Client: The target is a DUF4258 domain-containing protein from Microbacteriaceae, possibly just one domain of it: MRKLAAQNRADYREHDPVRSAAHERALDTIRDGTAQRAIRAGNIPAYLTSVPIAGRPDDIIVWELIHEPEGDRAIILWLGPLDPL

The starting binder is a nanobody, numbered sequentially like the target: QVQLVESGGGLVQAGGSLRLSCAASERISSFFSMGWFRQAPGKEREFVAAIIIRADKTDYADSVKGRFTISRDNNKNTISLQMNSLKPEDTAVYYCAALRLKRDLTITDDDYHWGQGTQVTVSS

Structure prediction before any mutation:
């Protein structure tokens, strides 16, 4: 997980438990390979996963899949609101 | 509404360098990604380089890897493309493009905003 994604995740855990719980559920689907909203981002080799949050607009997780001989690894590049402003 | 303006194109000898810039009428942080495409006469527009703005993640076409570098300058609200070791086959009109995500996360060509393009000509 990249540094800014880890900072955002930690901030939500401390200050926004509803958002934090939604992100943890979405991260679990990426880890176990069941993420249903994994969409590649245009020409960039990255996936987008929706983070549904009760009563709020969805957040997103941006991640990439690294193919290694031992198997695939997910790298979380960014997470947070779809509309940053 | 969104306006993208390219600059820095021109004529250069093979082996030379150019730096393209793209100025945006909105904060570049409002876009999910920005990038560069190019089109030579009689050819389809092709991908050159892109950056996911929020993730600071870059990608390049295989034909330009190691020679071209995309970067951003939040203070100037621009992205740039540093083009080194230029070859005649790099000759094209270079277009800046910006992508804003839709709520359903689908991406089509109509979701891109395009600049008007800047000519790059690399002579033998």
């Amino acid at each position: 997980m990249r540094k800014l994604a880890a900072q955002n995740r930690a901030d939500y855990r401390e200050h926004d438990p509803v958002r934090s719980a939604a992100h943890e559920r979405a991260l679990d689907t990426i880890r176990d390979g069941t993420a249903q909203r994994a969409i590649r981002a245009g020409n960039i080799p990255a996936y987008l996963t929706s983070v549904p949050i009760a009563g709020r607009p969805d957040d997103i997780i941006v991640w990439e899949l690294i193919h290694e001989p031992e198997g695939d690894r997910a790298i979380i590049l960014w997470l947070g609101p779809l509309d940053p402003l | 509404q969104v306006q993208l303006v390219e600059s820095g194109g021109g004529l250069v000898q093979a082996g030379g360098s150019l730096r393209l810039s793209c100025a945006a009428s909105e904060r570049i942080s409002s876009f999910f990604s920005m990038g560069w495409f190019r089109q030579a006469p009689g050819k389809e527009r092709e991908f050159v380089a892109a950056i996911i703005i929020r993730a600071d993640k870059t990608d390049y076409a295989d034909s330009v890897k190691g020679r071209f570098t995309i970067s951003r300058d939040n203070n100037k609200n621009t992205i740039s493309l540093q083009m080194n070791s230029l070859k005649p086959e790099d000759t094209a009109v270079y277009y800046c493009a910006a992508l804003r995500l839709k709520r359903d996360l689908t991406i089509t060509d109509d979701d891109y905003h395009w600049g008007q393009g800047t000519q790059v000509t690399v002579s033998s």

Consultant: All structures and binding effects here come from computational prediction, not laboratory measurement.

Client: Is R54I/R103L likely to make the binder stickier toward the target?

Consultant: No, likely far less sticky. The binder's Arg54, in CDR2, lies against target Trp78 and hydrogen-bonds to the backbone of Pro81 and Leu82, while its Arg103, in CDR3, rests on that same Leu82. The variant has no reliable pose. Isoleucine's side chain cannot make those bonds, a plausible cause, though either edit could be responsible.

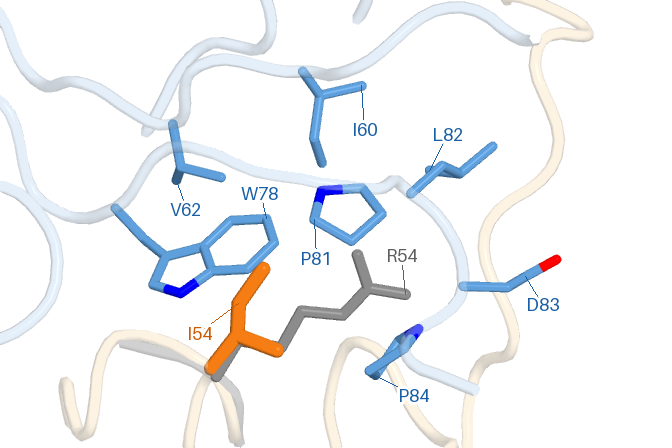
R54I near target Trp78, Pro81 and Leu82, with the old side chain gray, the new one orange and target residues blue. Dashes in these pictures mark polar contacts in a single prediction; the discussion ignores those that don't recur across predictions.

Client: Would you expect L101M/R103F to help this binder engage the target?

Consultant: No, it should hinder engagement. The binder's Leu101, in CDR3, spans target Leu48 and Leu82. Methionine and phenylalanine are both hydrophobic, yet the variant cannot be placed with confidence, so shape may matter here as well as greasiness.

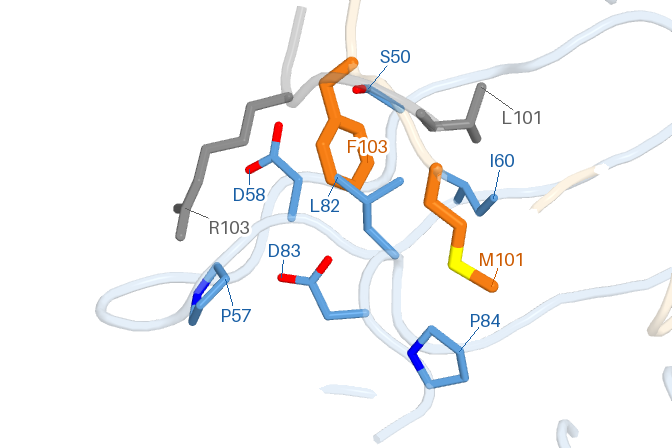
R103F and L101M laid onto the earlier design's pose, near target Ile60 and Leu82.

Client: True or false: the F32L/K57F variant is predicted to bind less tightly than the running best.

Consultant: False; predicted binding is roughly equal. The binder's Phe32, in CDR1, covers target Ala41, Leu48 and Val62; the smaller leucine no longer reaches Val62. In CDR2, Lys57 forms a salt bridge with target Glu64 and touches Leu77. Phenylalanine gives up the bridge but touches both and adds Ile44, perhaps offsetting the losses, which include binder Leu105's contact with target Leu48. The starting design remains the running best.

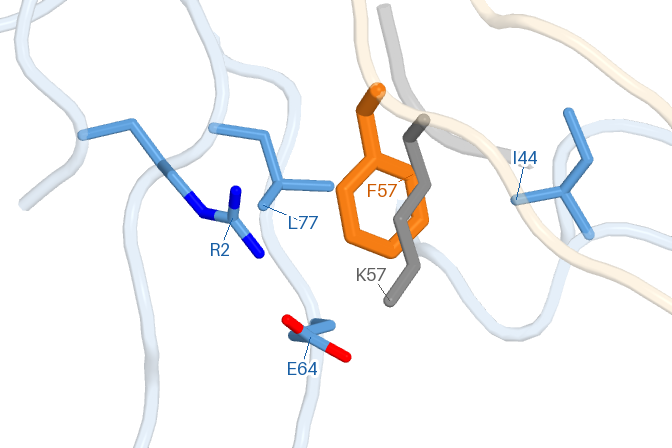
K57F near target Ile44, Glu64 and Leu77.

Client: Briefly: F32W/R54N and predicted binding?

Consultant: Greatly impairs it, and no trustworthy pose emerges. Tryptophan may crowd Phe32's place on the target. Asparagine can hydrogen-bond, but may be too short to reach the target backbone as Arg54 does.

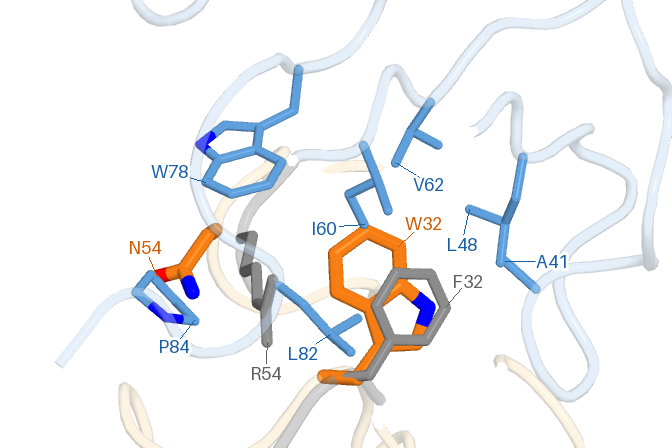
F32W and R54N near target Leu48, Val62, Trp78 and Leu82.

Client: Is D104R/L105M likely to make the binder stickier?

Consultant: No, likely much less sticky. In the binder's CDR3, Asp104 has no steady target contact, while Leu105 sits on the target's strand residues Leu48 and Ile60. The variant's placement is uncertain. Reversing the charge at 104 might disturb the loop, but the contacts don't settle it.

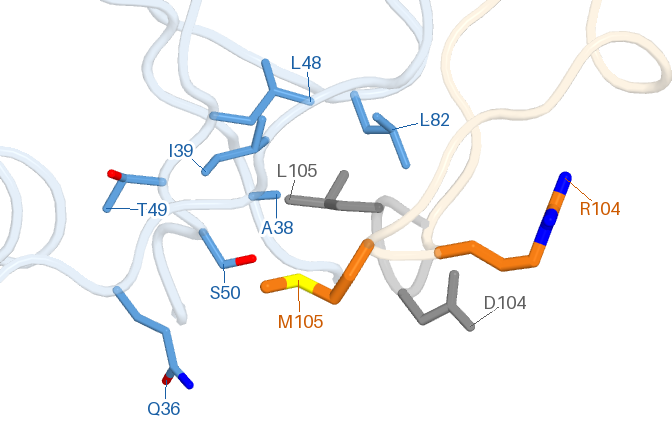
L105M and D104R near target Leu48, Thr49 and Ser50.

Client: Would you expect I52F/R103V to help engagement?

Consultant: No, it should hinder it severely, with no dependable pose. The binder's Ile52, in CDR2, leans on Ile44 in a target loop, where a rigid ring may not fit. Valine may also be too short to replace Arg103 against target Leu82.

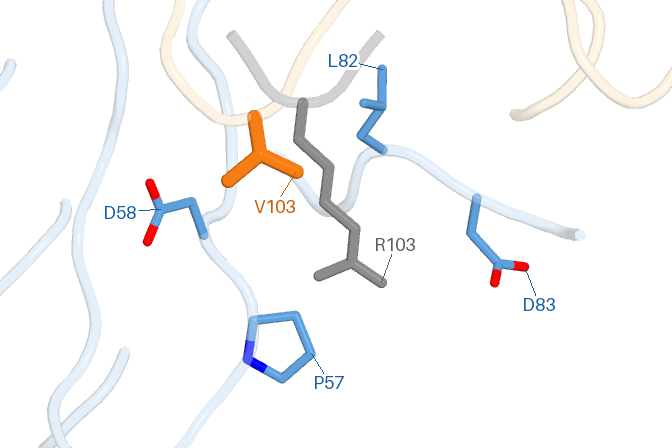
R103V near target Asp58, Leu82 and Asp83.

Client: True or false: R54I/R103M is predicted to bind less tightly than the running best.

Consultant: True, it is predicted to bind less tightly, again without a clear pose. Methionine keeps much of Arg103's length, but the variant still lacks both positive charges and Arg54's bonds to the target backbone. Either loss could matter.

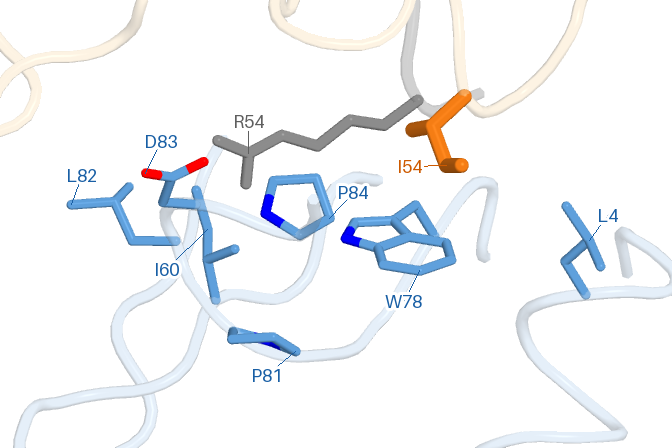
R54I near target Trp78, Pro81 and Leu82.

Client: Briefly: D59L/L105M and predicted binding?

Consultant: Essentially no effect. The binder's Asp59, in CDR2, rests against target Ile44 and Pro45; leucine only grazes these, Ala46 and Glu64. Binder Met105 keeps target Leu48 and Ile60 and adds Ser50 and Leu82. Meanwhile binder Phe47 shifts from target Asn43 to Ile44, which binder Ile52 lets go. Since Met105 is tolerated here, D104R looks the likelier culprit in D104R/L105M. The starting design stays.

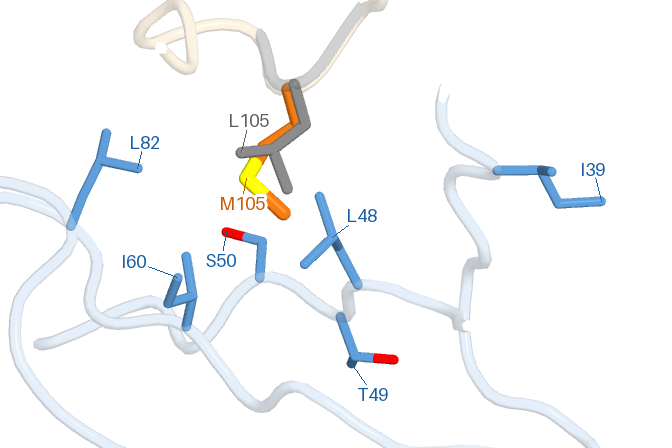
L105M near target Leu48, Ser50, Ile60 and Leu82.

Client: Is F32A/D56F likely to make the binder stickier?

Consultant: No, likely far less sticky, and its position on the target is unresolved. Alanine removes the ring covering target Leu48 and Val62, probably leaving a gap. The binder's Asp56, in CDR2, only brushes target Arg2, but phenylalanine would remove any charge attraction there.

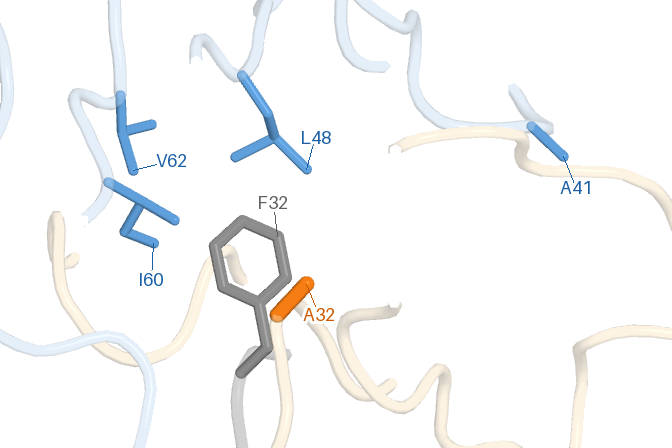
F32A near target Ala41, Leu48 and Val62.

Client: Would you expect R54F/L101Y to help engagement?

Consultant: No, it should hinder it greatly; no convincing pose forms. Phenylalanine could in principle lie against target Trp78, but cannot replace Arg54's hydrogen bonds. Tyrosine may be too bulky for Leu101's place between target Leu48 and Leu82.

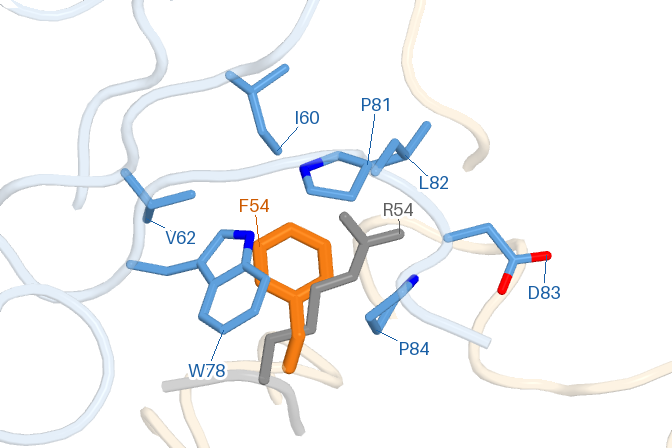
R54F near target Trp78, Pro81 and Leu82.

Client: True or false: F32I/I52T is predicted to bind less tightly than the running best.

Consultant: True, far less tightly in the prediction, with no settled pose. Leucine was tolerated at binder position 32, so size alone seems an unlikely explanation. Isoleucine's branching near the backbone may fit poorly, or the smaller, polar Thr52 may cover target Ile44 less well.

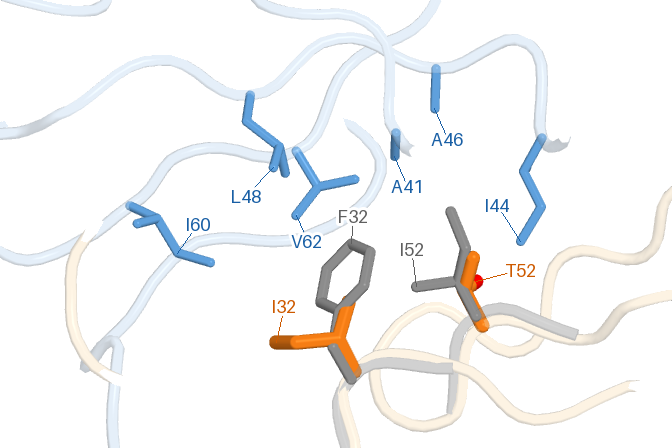
F32I and I52T laid onto the earlier design's pose, near target Ile44, Leu48 and Val62.

Client: Briefly: D59Y/D104Y and predicted binding?

Consultant: Improves it. The binder's Tyr59 keeps the contacts with target Ile44 and Pro45 and adds a hydrogen bond to Glu64. A ring tipped with a hydroxyl seems well suited to hydrophobic residues beside an acid. Binder Tyr104, like the aspartate before it, has no steady contact, though an indirect contribution is possible. Both edits carry forward into the new running best.

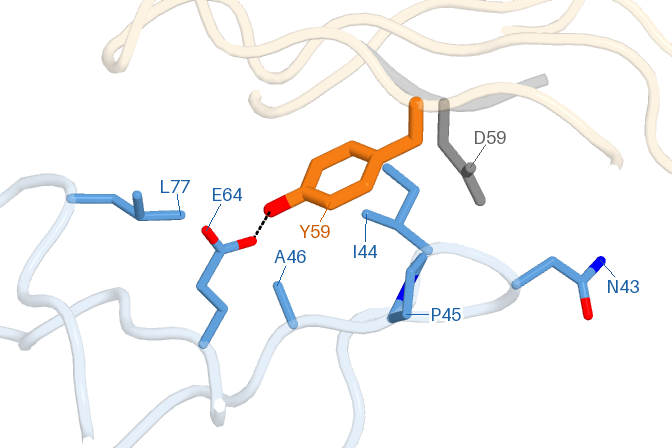
D59Y near target Ile44, Pro45 and Glu64.

Client: Is S30T/S33A likely to make that binder stickier?

Consultant: No, likely less sticky. In CDR1, binder position 30 skims target Pro84 and position 33 skims Ile44, both before and after the edits. The contacts don't explain the decline.

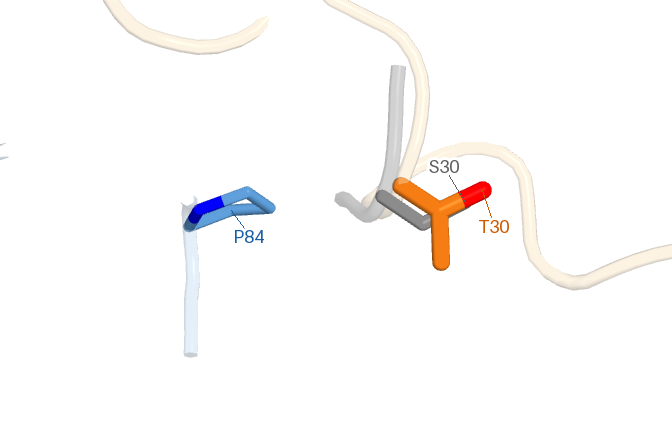
S30T near target Pro84.

Client: Would you expect K57Y/Y59D to help engagement?

Consultant: No, it should hinder it badly. Binder Tyr57 keeps target Leu77 and rests against Arg2, removing the like-charge pairing Lys57 had with it, but trades the Glu64 salt bridge for a hydrogen bond. Binder Asp59 loses target Ile44 and the bond to Glu64, and puts a negative charge beside that acid. With no lysine to balance them, the two acids probably repel.

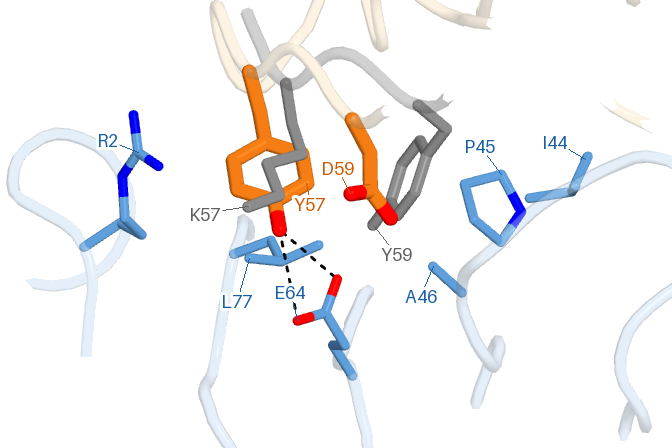
K57Y and Y59D near target Arg2, Ile44, Glu64 and Leu77.

Client: True or false: F32W/Y112W is predicted to bind less tightly than the running best.

Consultant: True, it is predicted to bind much less tightly. Binder Trp32 keeps target Leu48 and Val62 but exchanges Ala41 for Ile60. In CDR3, Tyr112 lightly touches target Gly42 and Asn43; tryptophan retains only Gly42. Both variants with Trp32 fare poorly, suggesting an oversized ring, though neither isolates it.

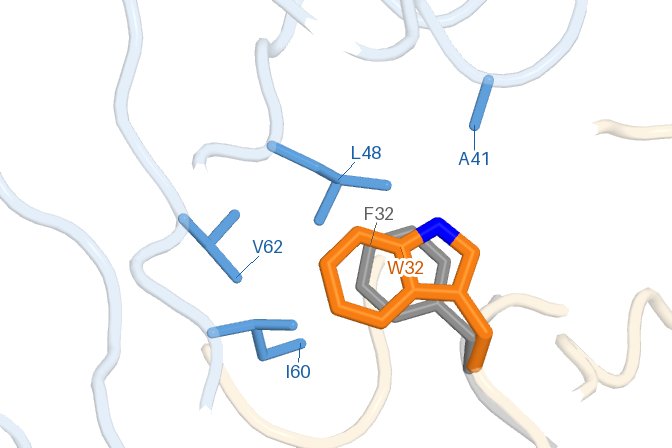
F32W near target Ala41, Leu48, Ile60 and Val62.

Client: Briefly: S30G/A50D and predicted binding?

Consultant: Greatly improves it. The binder's Ala50, in CDR2, touches target Ile44; aspartate instead forms a salt bridge with Arg40. Binder Phe32 and Ile52 also gain contact with that arginine, and framework Phe37 meets target Ala41. Binder Gly30 loses the faint touch on Pro84, Ala55 leaves target Leu77, Leu105 leaves Ile60, and Lys57 is no longer close to Arg2. Pairing and enclosing Arg40 probably outweighs the lost contacts, though glycine's flexibility may contribute. Both edits carry forward.

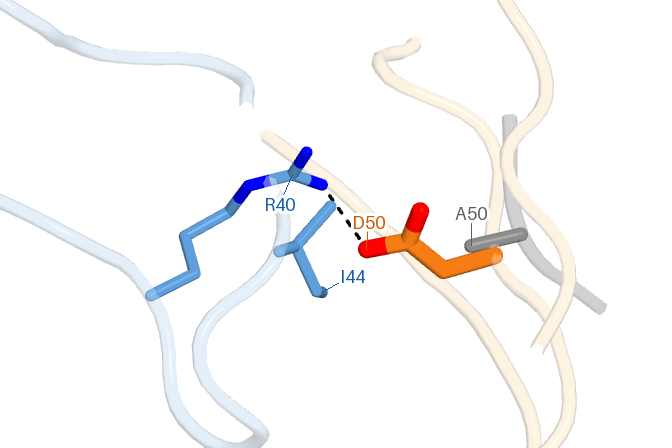
A50D near target Arg40 and Ile44.

Client: Which design is best overall?

Consultant: The one carrying S30G/A50D/D59Y/D104Y, which has a confidently modelled interface and is predicted to bind far better than the start: QVQLVESGGGLVQAGGSLRLSCAASERISGFFSMGWFRQAPGKEREFVADIIIRADKTYYADSVKGRFTISRDNNKNTISLQMNSLKPEDTAVYYCAALRLKRYLTITDDDYHWGQGTQVTVSS

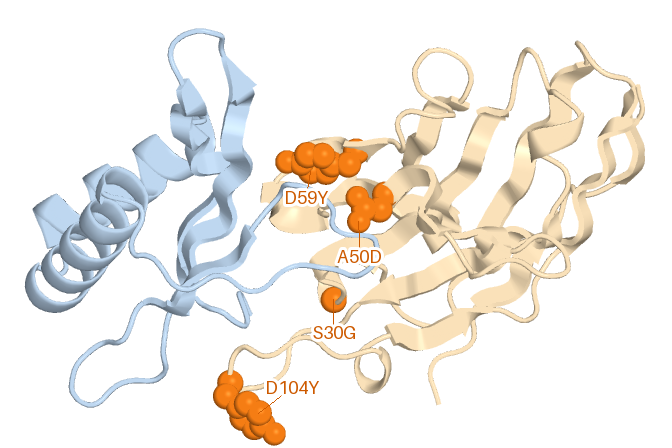
The whole final complex, target pale blue and binder pale orange, with side chains that differ from the start as orange spheres.

Client: What does this target want from a binder?

Consultant: The predictions favor a hydrophobic center with well-matched polar contacts around it. Binder Phe32, Leu101 and Leu105 converge on target Leu48 and extend to Val62, Leu82 and Ser50. Medium to large hydrophobic side chains suit this patch, with leucine tolerated at 32 and methionine at 105.

Target Arg40 appears to want an acid at binder position 50, with Phe32, Ile52, Leu99 and Ile107 around it, while Phe37 and Tyr112 meet neighboring target Ala41. For target Glu64, the predictions favor binder Lys57 and Tyr59, the latter joining Phe47 on target Ile44. Position 54 seems to need arginine's reach and hydrogen bonds to the backbone of target Pro81 and Leu82.

They disfavor replacing binder Arg54, Leu101 or Arg103, putting tryptophan, alanine or isoleucine at 32, phenylalanine or threonine at 52, or arginine at 104, and leaving an unbalanced acid beside target Glu64. Every edit came with a partner, so these single-position preferences remain inferences.